Aspartate 1-decarboxylase, the enzyme that converts aspartate to β-alanine, was the target. Its sequence: MLRTMLKSKIHRATVTCADLHYVGSVTIDADLMDAADLLEGEQVTIVDIDNGARLVTYAITGERGSGVIGINGAAAHLVHPGDLVILIAYATMDDARARTYQPRIVFVDAYNKPIDMGHDPAFVPENAGELLDPRLGVG

The starting binder was a 116-residue nanobody: EVQLVESGGGLVQAGGSLGLSCSASGLTVSENIMGWYRQAPGKQREFVARIYSDGLTKYADTVKGRFTISRDNAKNTVYLQMNSLKPEDTAVYYCSSLDDNDRAYWGQGTLVTVSS

This is the structural model for those sequences.
């Protein structure tokens, strides 16, 4: 049995630019791609926290250390500069591997610099600003 | 339960100034990411300014140097001071909040009209 599992995510990154005239993709600072185990061409799901939009595209490598999160193509109608987004990658793996797999969770500061890389999809580090671990929340 | 109420909108001449307020209930502004967005007729909603719980601020390039976001934690209120206003700033301005569970809340908006 195959399971599609969370592979990695970049949590609450700030969109830095958007351009309708580029080929549909998301440009991601190479430091963030390394931290989130993302390859150029890899499928990325974007969740826009500010407006609830959800879309699927692919990653291209941006300038290392720039903090770039660039929304290219038609996605720029939905996701705008300044929005907070979650960038999510999934992986399909066999059941045995899925039971021990630990995803990469990348938290960033207001400048899109990595500040912690966890393996718990619900974990929020103490220094991640205003993020909370859903398992520690009410309810 | 969460309510965000914007006030202070109105008609102002180009080059003028206007201060917006956002009164919050059901949440604490110092514990949330607070922000302002705007939507001009026929356009999509765009980011204007954000203040994080630690006080760090971020601005859209189109307003940087002219607009200032601030808050009064005792009054549970967020402000947007808008200076050197341009006709392009005409829009409905919305207060926003983002809590620790990634839940976003929006006010109903206040209209700002900048005449030339």
């Amino acid at each position: 049995m195959l399971r599609t599992m969370l592979k990695s995510k970049i949590h609450r990154a700030t969109v830095t630019c958007a351009d309708l005239h580029y080929v549909g993709s998301v440009t991601i600072d190479a430091d963030l791609m390394d931290a989130a185990d993302l390859l150029e061409g890899e499928q990325v799901t974007i969740v826009d926290i500010d407006n609830g939009a959800r879309l699927v595209t692919y990653a291209i490598t941006g300038e290392r250390g720039s903090g770039v999160i660039g929304i290219n193509g038609a996605a720029a109608h939905l996701v705008h500069p300044g929005d907070l987004v979650i960038l999510i990658a999934y992986a399909t793996m066999d059941d045995a591997r899925a039971r021990t797999y630990q995803p990469r969770i990348v938290f960033v500061d207001a400048y899109n610099k990595p500040i912690d890389m966890g393996h718990d999809p619900a974990f929020v580090p103490e220094n991640a600003g205003e993020l909370l671990d859903p398992r520690l929340g009410v309810g | 339960e969460v309510q965000l109420v914007e006030s202070g909108g109105g008609l102002v001449q180009a080059g003028g100034s206007l201060g917006l307020s956002c009164s919050a209930s059901g949440l604490t502004v110092s514990e949330n990411i607070m922000g302002w967005y705007r939507q001009a007729p026929g356009k999509q909603r765009e980011f204007v300014a954000r203040i994080y719980s630690d006080g760090l601020t971020k601005y859209a390039d189109t307003v940087k140097g002219r607009f200032t976001i601030s808050r009064d934690n005792a009054k549970n209120t967020v402000y947007l001071q808008m200076n050197s206003l341009k006709p392009e700033d005409t829009a409905v301005y919305y207060c926003s909040s983002l809590d620790d569970n990634d839940r976003a809340y929006w006010g109903q908006g206040t209209l700002v009209t900048v005449s030339s």

The site comprised the target's strand residues H11, R12, T14, G82, D83, L84 and I86, loop residues I49, D50, H80, P81, A110 and Y111, and helical H77. Numbering is sequential along each chain and follows no antibody scheme. All structures and effects on binding were a prediction model's best guesses, and none was measured. Each mutant was made from, and compared with, the parent, meaning the best design up to that point.

Mutant L98W with D102L had diminished predicted binding to the target. These CDR3 swaps enlarged a hydrophobic side chain and removed a negative charge. Neither parent nor mutant could be placed reliably on the target, so no contacts explained the loss.

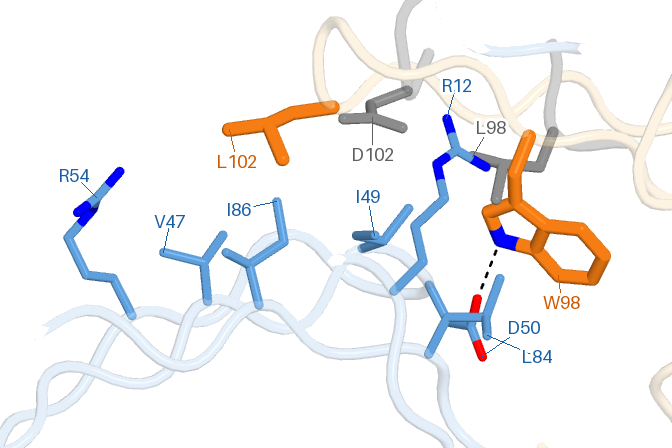
L98W and D102L near target R12, I49, D50 and L84, with old side chains gray, new ones orange and target residues blue. These views use one predicted model apiece and draw its polar contacts as dashes; the text goes by what most predictions agree on, which may be fewer bonds.

In comparison to the parent, the binder carrying I33V and Y52I showed a loss of predicted affinity. Both swaps reduced side-chain size, in CDR1 and CDR2 respectively. The binding geometry was again too uncertain to supply a reason.

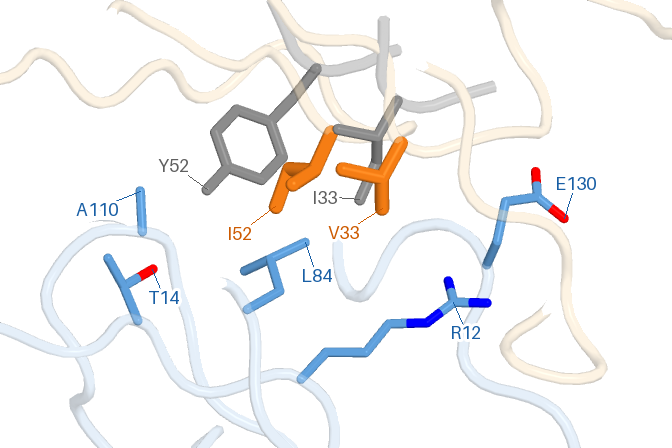
I33V and Y52I near target T14, L84 and A110.

Our model suggested that Y52I with L56I hindered recognition of the target. The pair put two β-branched side chains into CDR2, but gave no dependable complex to interpret. The starting design remained the parent.

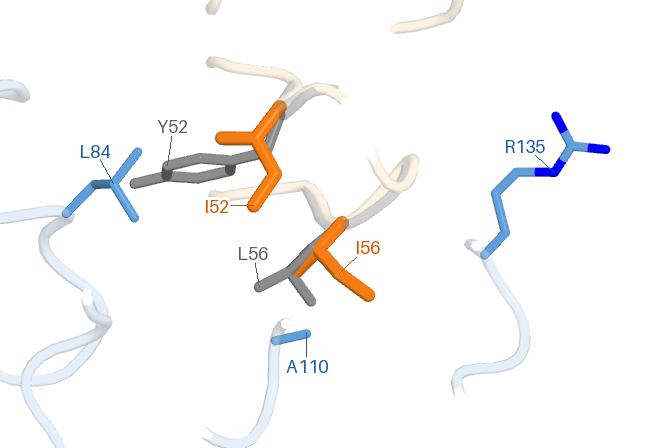
Y52I and L56I near target L84, A110 and R135, with the old binder laid onto the new pose.

The predicted outcome of S53T with K58L for engagement of the target was an improvement. With these CDR2 swaps, the nanobody took up a credible position. Its T53 made no consistent contact, while L58 grazed target T14 and A110. Leucine plausibly suited those small, uncharged residues better than lysine had, although this mutant did not separate the two swaps. Both were carried forward.

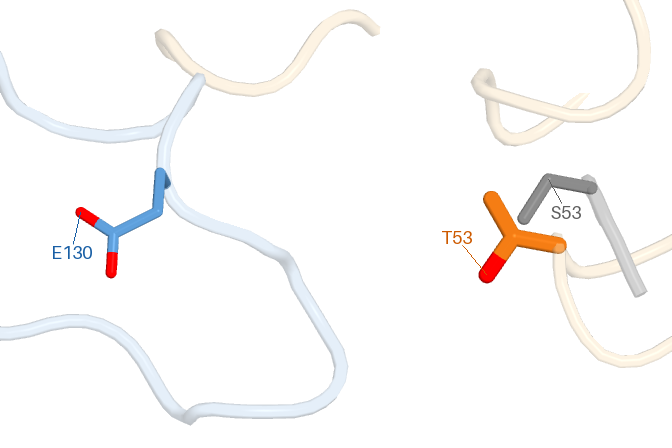
S53T near target E130.

With L56A, computed binding improved over the parent. This CDR2 position had no steady partner before or after, but elsewhere binder I33 now rested against target L84. The benefit was presumably indirect, perhaps because alanine let the loops settle more closely. The swap was kept.

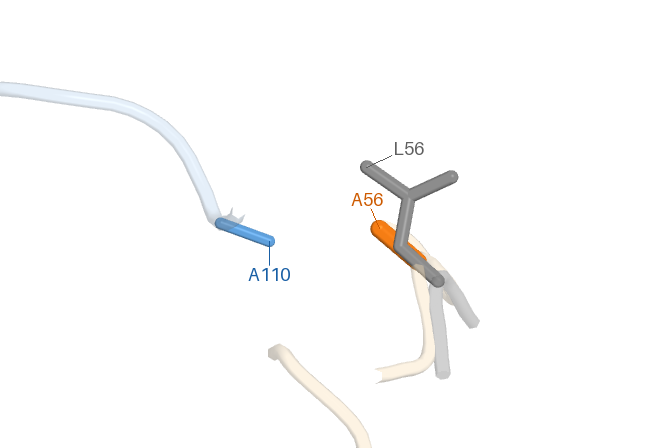
L56A near target A110.

Introduced into the binder, I33P and Y52F gave a higher predicted affinity. Proline retained the CDR1 contact with target L84. Binder Y52 had hydrogen-bonded to target T14 and lain against A110, whereas F52, lacking the hydroxyl, met both L84 and A110.

The nanobody also shifted. Its E31 formed a backbone-to-backbone hydrogen bond with target E130, its N32 leaned on that same residue, and its Y37 hydrogen-bonded to target D83, while the bond from binder Q44 to target H80 disappeared. A stiffer CDR1 or a better nonpolar fit around L84 could have been responsible. Both swaps entered the parent.

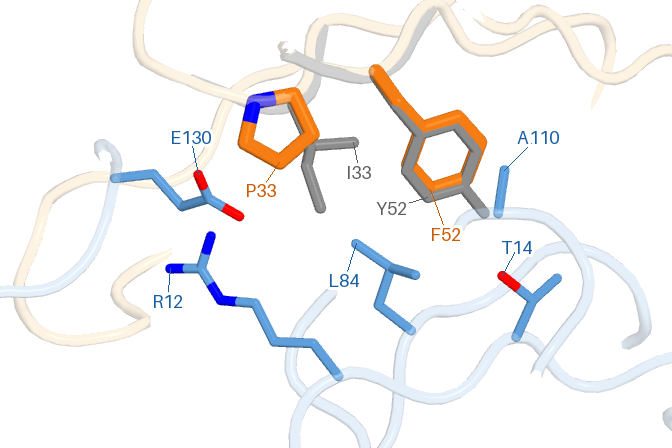
I33P and Y52F near target T14, L84, A110 and E130, with the old binder laid onto the new pose.

Mutant T53I with D102L had greatly diminished predicted binding, and could no longer be positioned reliably. In the parent, T53 only brushed target N127, but D102 hydrogen-bonded to target H11, formed a salt bridge with R12 and lay against I49. Leucine could supply neither polar interaction, making the lost carboxylate the likelier cause, though T53I could have contributed.

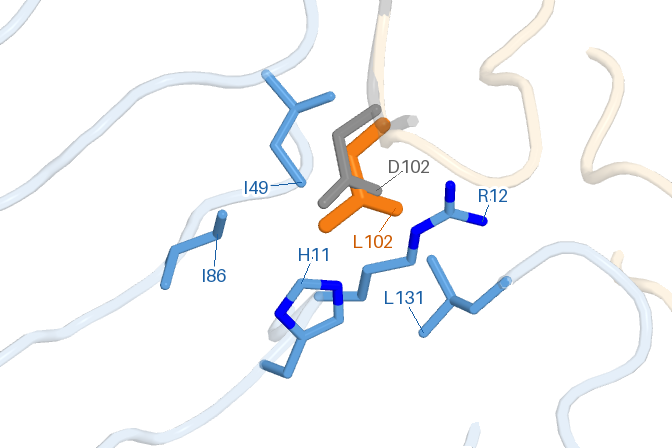
D102L near target H11, R12 and I49, with the mutant laid onto the parent's pose.

Compared with the parent, the binder carrying A56G showed a large loss of modelled affinity. The alanine had made only glancing contact with target A110 and Y111, yet without it no reliable complex emerged. Such light contacts hardly explained the loss. Glycine's extra backbone freedom may have loosened CDR2, and A56 stayed.

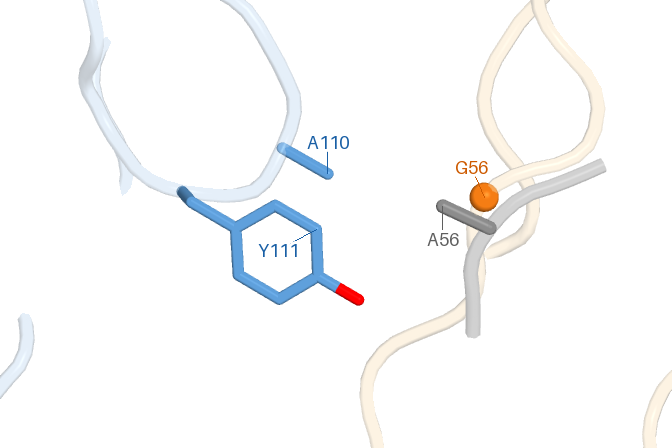
A56G near target A110 and Y111.

Our model suggested that L98I enhanced recognition of the target. In CDR3, leucine had sat against target R12 and I49, whereas isoleucine spanned I49 and L84. Moving the branch toward the backbone apparently gave a better fit to this hydrophobic pair. Binder Q44 regained its hydrogen bond to target H80, while binder E31, N32 and D100 lost their contacts with target E130, which therefore seemed dispensable. This mutant became the parent.

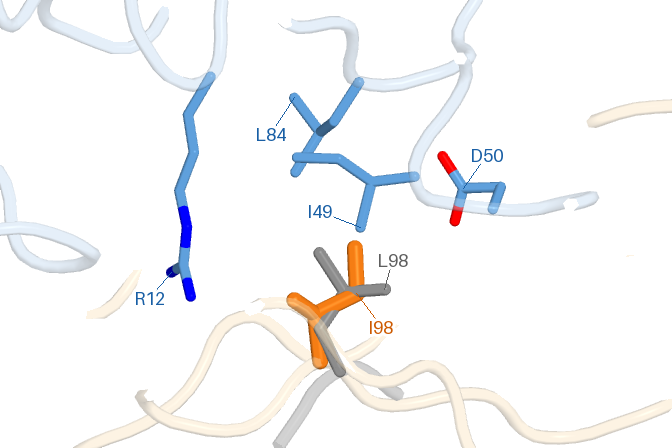
L98I near target R12, I49, D50 and L84.

The computed outcome of F52V for engagement of the target was a heavy loss. The phenyl ring had covered target L84 and A110, but valine scarcely reached A110. Binder Y37 also lost its packing against target D50, and binder Q44 its bond to target H80. Valine was probably too short to fill the space, with consequences that spread to the framework.

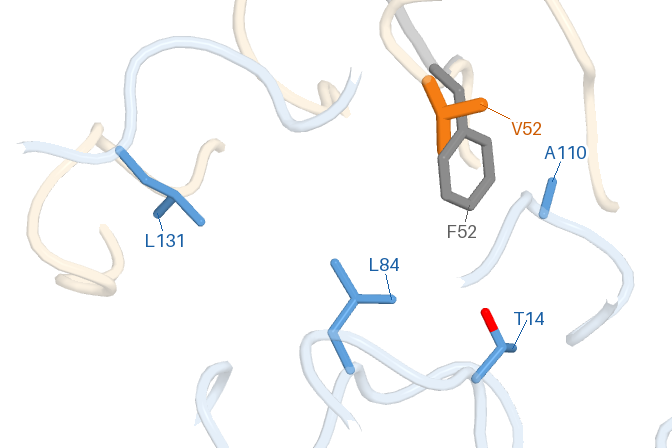
F52V near target T14, L84 and A110.

With P33A and R50T, predicted binding deteriorated sharply versus the parent, leaving no trustworthy arrangement of the two chains. Binder R50, in CDR2, had formed a salt bridge with target D50 and a hydrogen bond to the backbone of G82. Like binder P33, it had also pressed against target L84. Threonine lacked arginine's charge and reach, but its effect could not be separated here from the loss of proline.

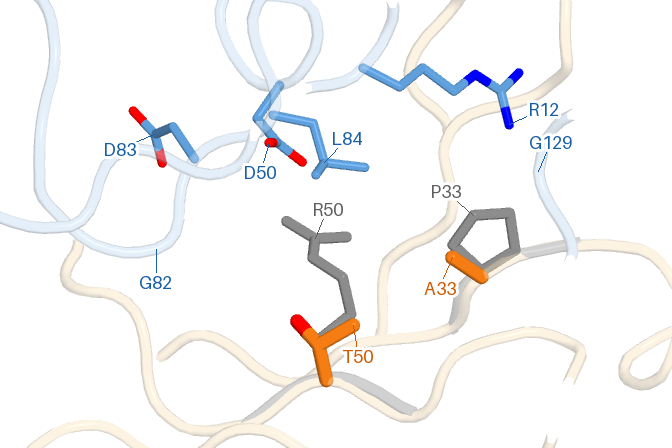
P33A and R50T near target D50, G82 and L84, with the mutant laid onto the parent's pose.

Introduced together, R50K and A56W gave a predicted affinity that was severely compromised. The binder's placement became uncertain. Lysine kept the positive charge, but may not have reached target D50 and G82 at once as the broad guanidinium group had. Alternatively, tryptophan may have crowded target A110 and Y111, which alanine had only skimmed.

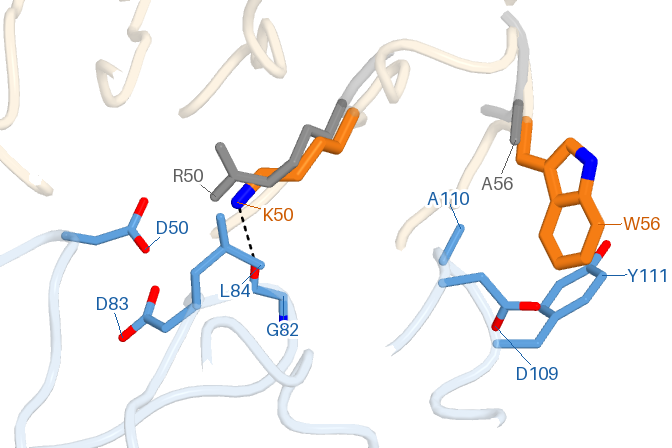
R50K and A56W near target D50, G82, A110 and Y111.

Mutant R50H with T53I had much weaker computed binding and no dependable pose. Binder T53 had no steady contact to lose, although isoleucine could have disturbed its loop. Histidine, shorter than arginine and mostly neutral, seemed a poor replacement in the salt bridge to target D50.

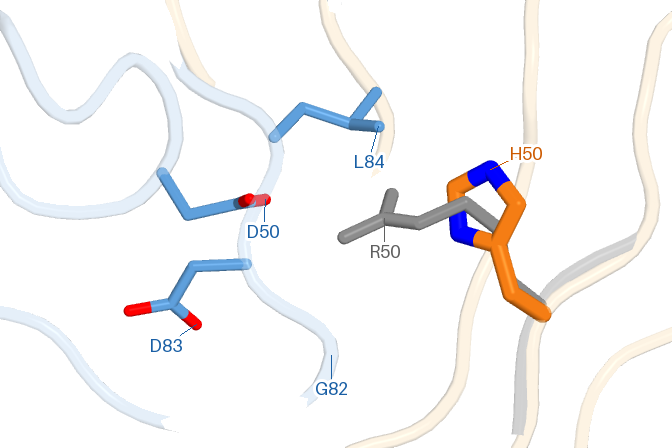
R50H near target D50, G82 and L84, with the mutant laid onto the parent's pose.

Relative to the parent, the binder carrying D102H and A104W showed a steep drop in predicted affinity, and its position was unresolved. One CDR3 swap removed the acid that had engaged target H11 and R12. The other put a bulky indole where alanine had fitted against target D50. Lost charge pairing, crowding or both could have accounted for the result.

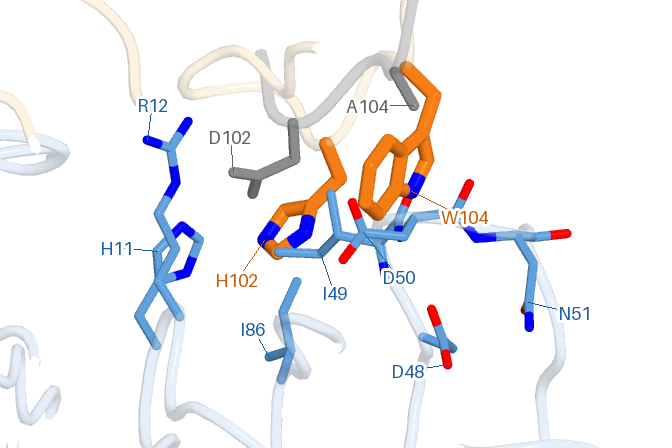
D102H and A104W near target H11, R12 and D50, with the mutant laid onto the parent's pose.

Our model suggested that F52L with L58F strongly hindered recognition of the target. In the parent, F52 had covered target L84 and A110, and L58 had rested on target T14 and Y111. The mutant found no convincing position. Both side chains stayed hydrophobic, so shape probably mattered, though either swap could have been at fault.

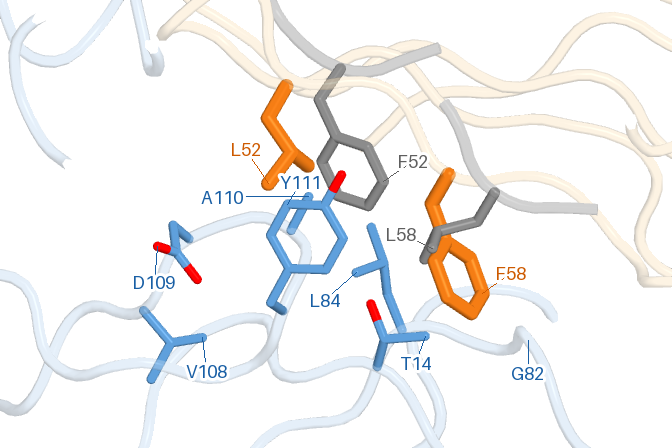
F52L and L58F near target T14, L84, A110 and Y111.

The predicted outcome of A56Y with D100Y was a large loss. Both original residues had made only light contacts, with D100 in CDR3 just touching target R12. Now Y56 lay against target A110 and Y111, and Y100 against target E130, L131 and L132. However, packing was lost between binder Y37 and target D50, and between binder L58 and target T14. The rings seemed to gain contacts at the rim at the expense of more valuable ones.

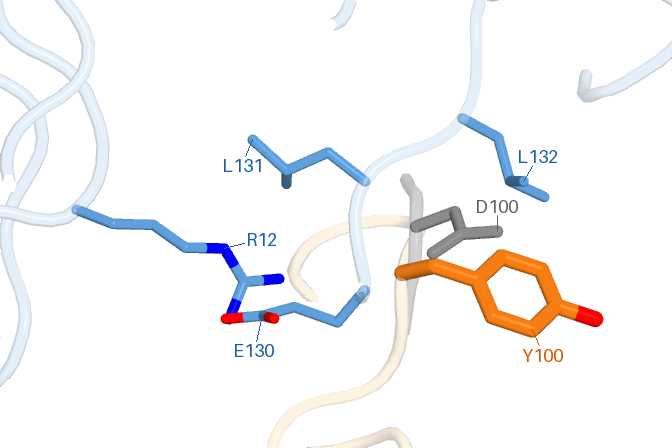
D100Y near target R12, E130, L131 and L132.

With R50T alone, computed binding deteriorated greatly versus the parent, and the nanobody had no settled position. Threonine presumably could not replace arginine's salt bridge to target D50, its bond to the G82 backbone or its packing on L84. This swap was thus damaging even with binder P33 intact.

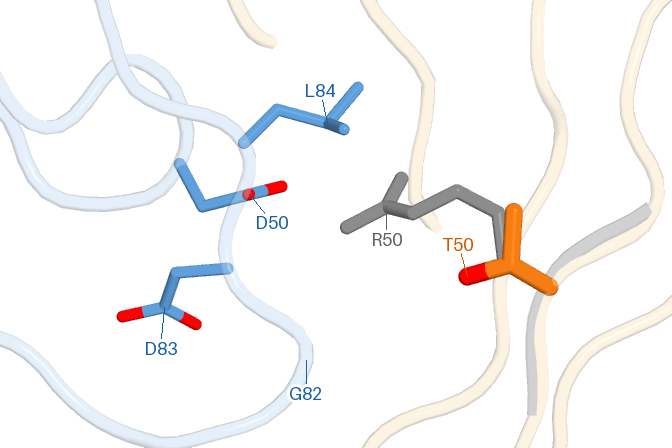
R50T near target D50, G82, D83 and L84, with the mutant laid onto the parent's pose.

Introduced into the binder, T53S gave a predicted affinity that was roughly conserved, and the parent was retained. Neither residue touched the target consistently. Since this swap restored the starting serine, K58L had probably supplied the earlier gain from S53T with K58L, though the surrounding sequence had since changed.

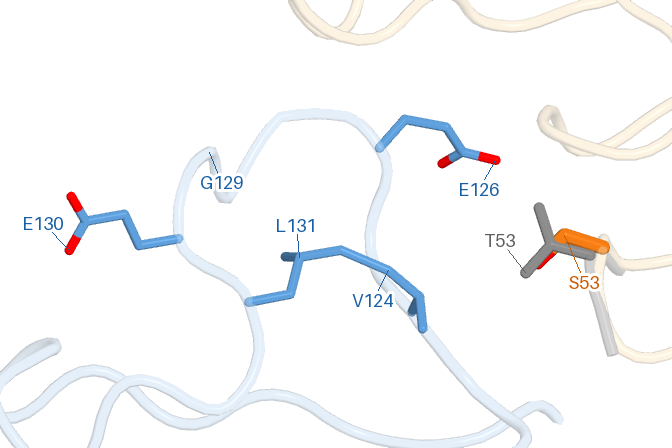
T53S near target E126, G129 and E130.

The best design overall carried I33P, Y52F, S53T, L56A, K58L and L98I, with a confidently modelled interface and far better predicted binding than the start. Its sequence: EVQLVESGGGLVQAGGSLGLSCSASGLTVSENPMGWYRQAPGKQREFVARIFTDGATLYADTVKGRFTISRDNAKNTVYLQMNSLKPEDTAVYYCSSIDDNDRAYWGQGTLVTVSS

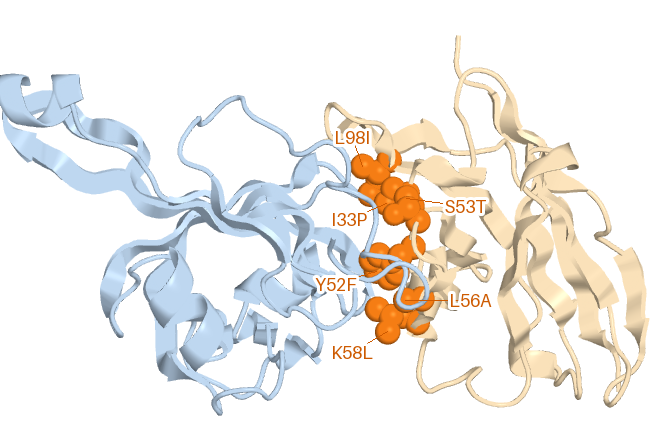
The final complex, with the target pale blue, the binder pale orange and the side chains that differ from the start as orange spheres.

The predictions favored a fitted nonpolar surface around target L84, made of binder P33, an aromatic F52 and a β-branched I98 that also reached target I49, with binder L58 covering target T14 and Y111. They also favored two charge pairs, binder R50 with target D50 and binder D102 with target R12. The framework contributed through hydrogen bonds from Y37 to target D50 and D83 and from Q44 to target H80, and through packing of F47 on target G82 and W106 on target D50.

Alanine was the best residue tried at binder position 56, while position 53 accepted serine or threonine. The clearest swaps to avoid were threonine at 50, valine at 52 and glycine at 56. Removing the acid at 102, or placing large rings at 56, 58, 98, 100 or 104, was also disfavored in the predictions, although those swaps were only tried in pairs.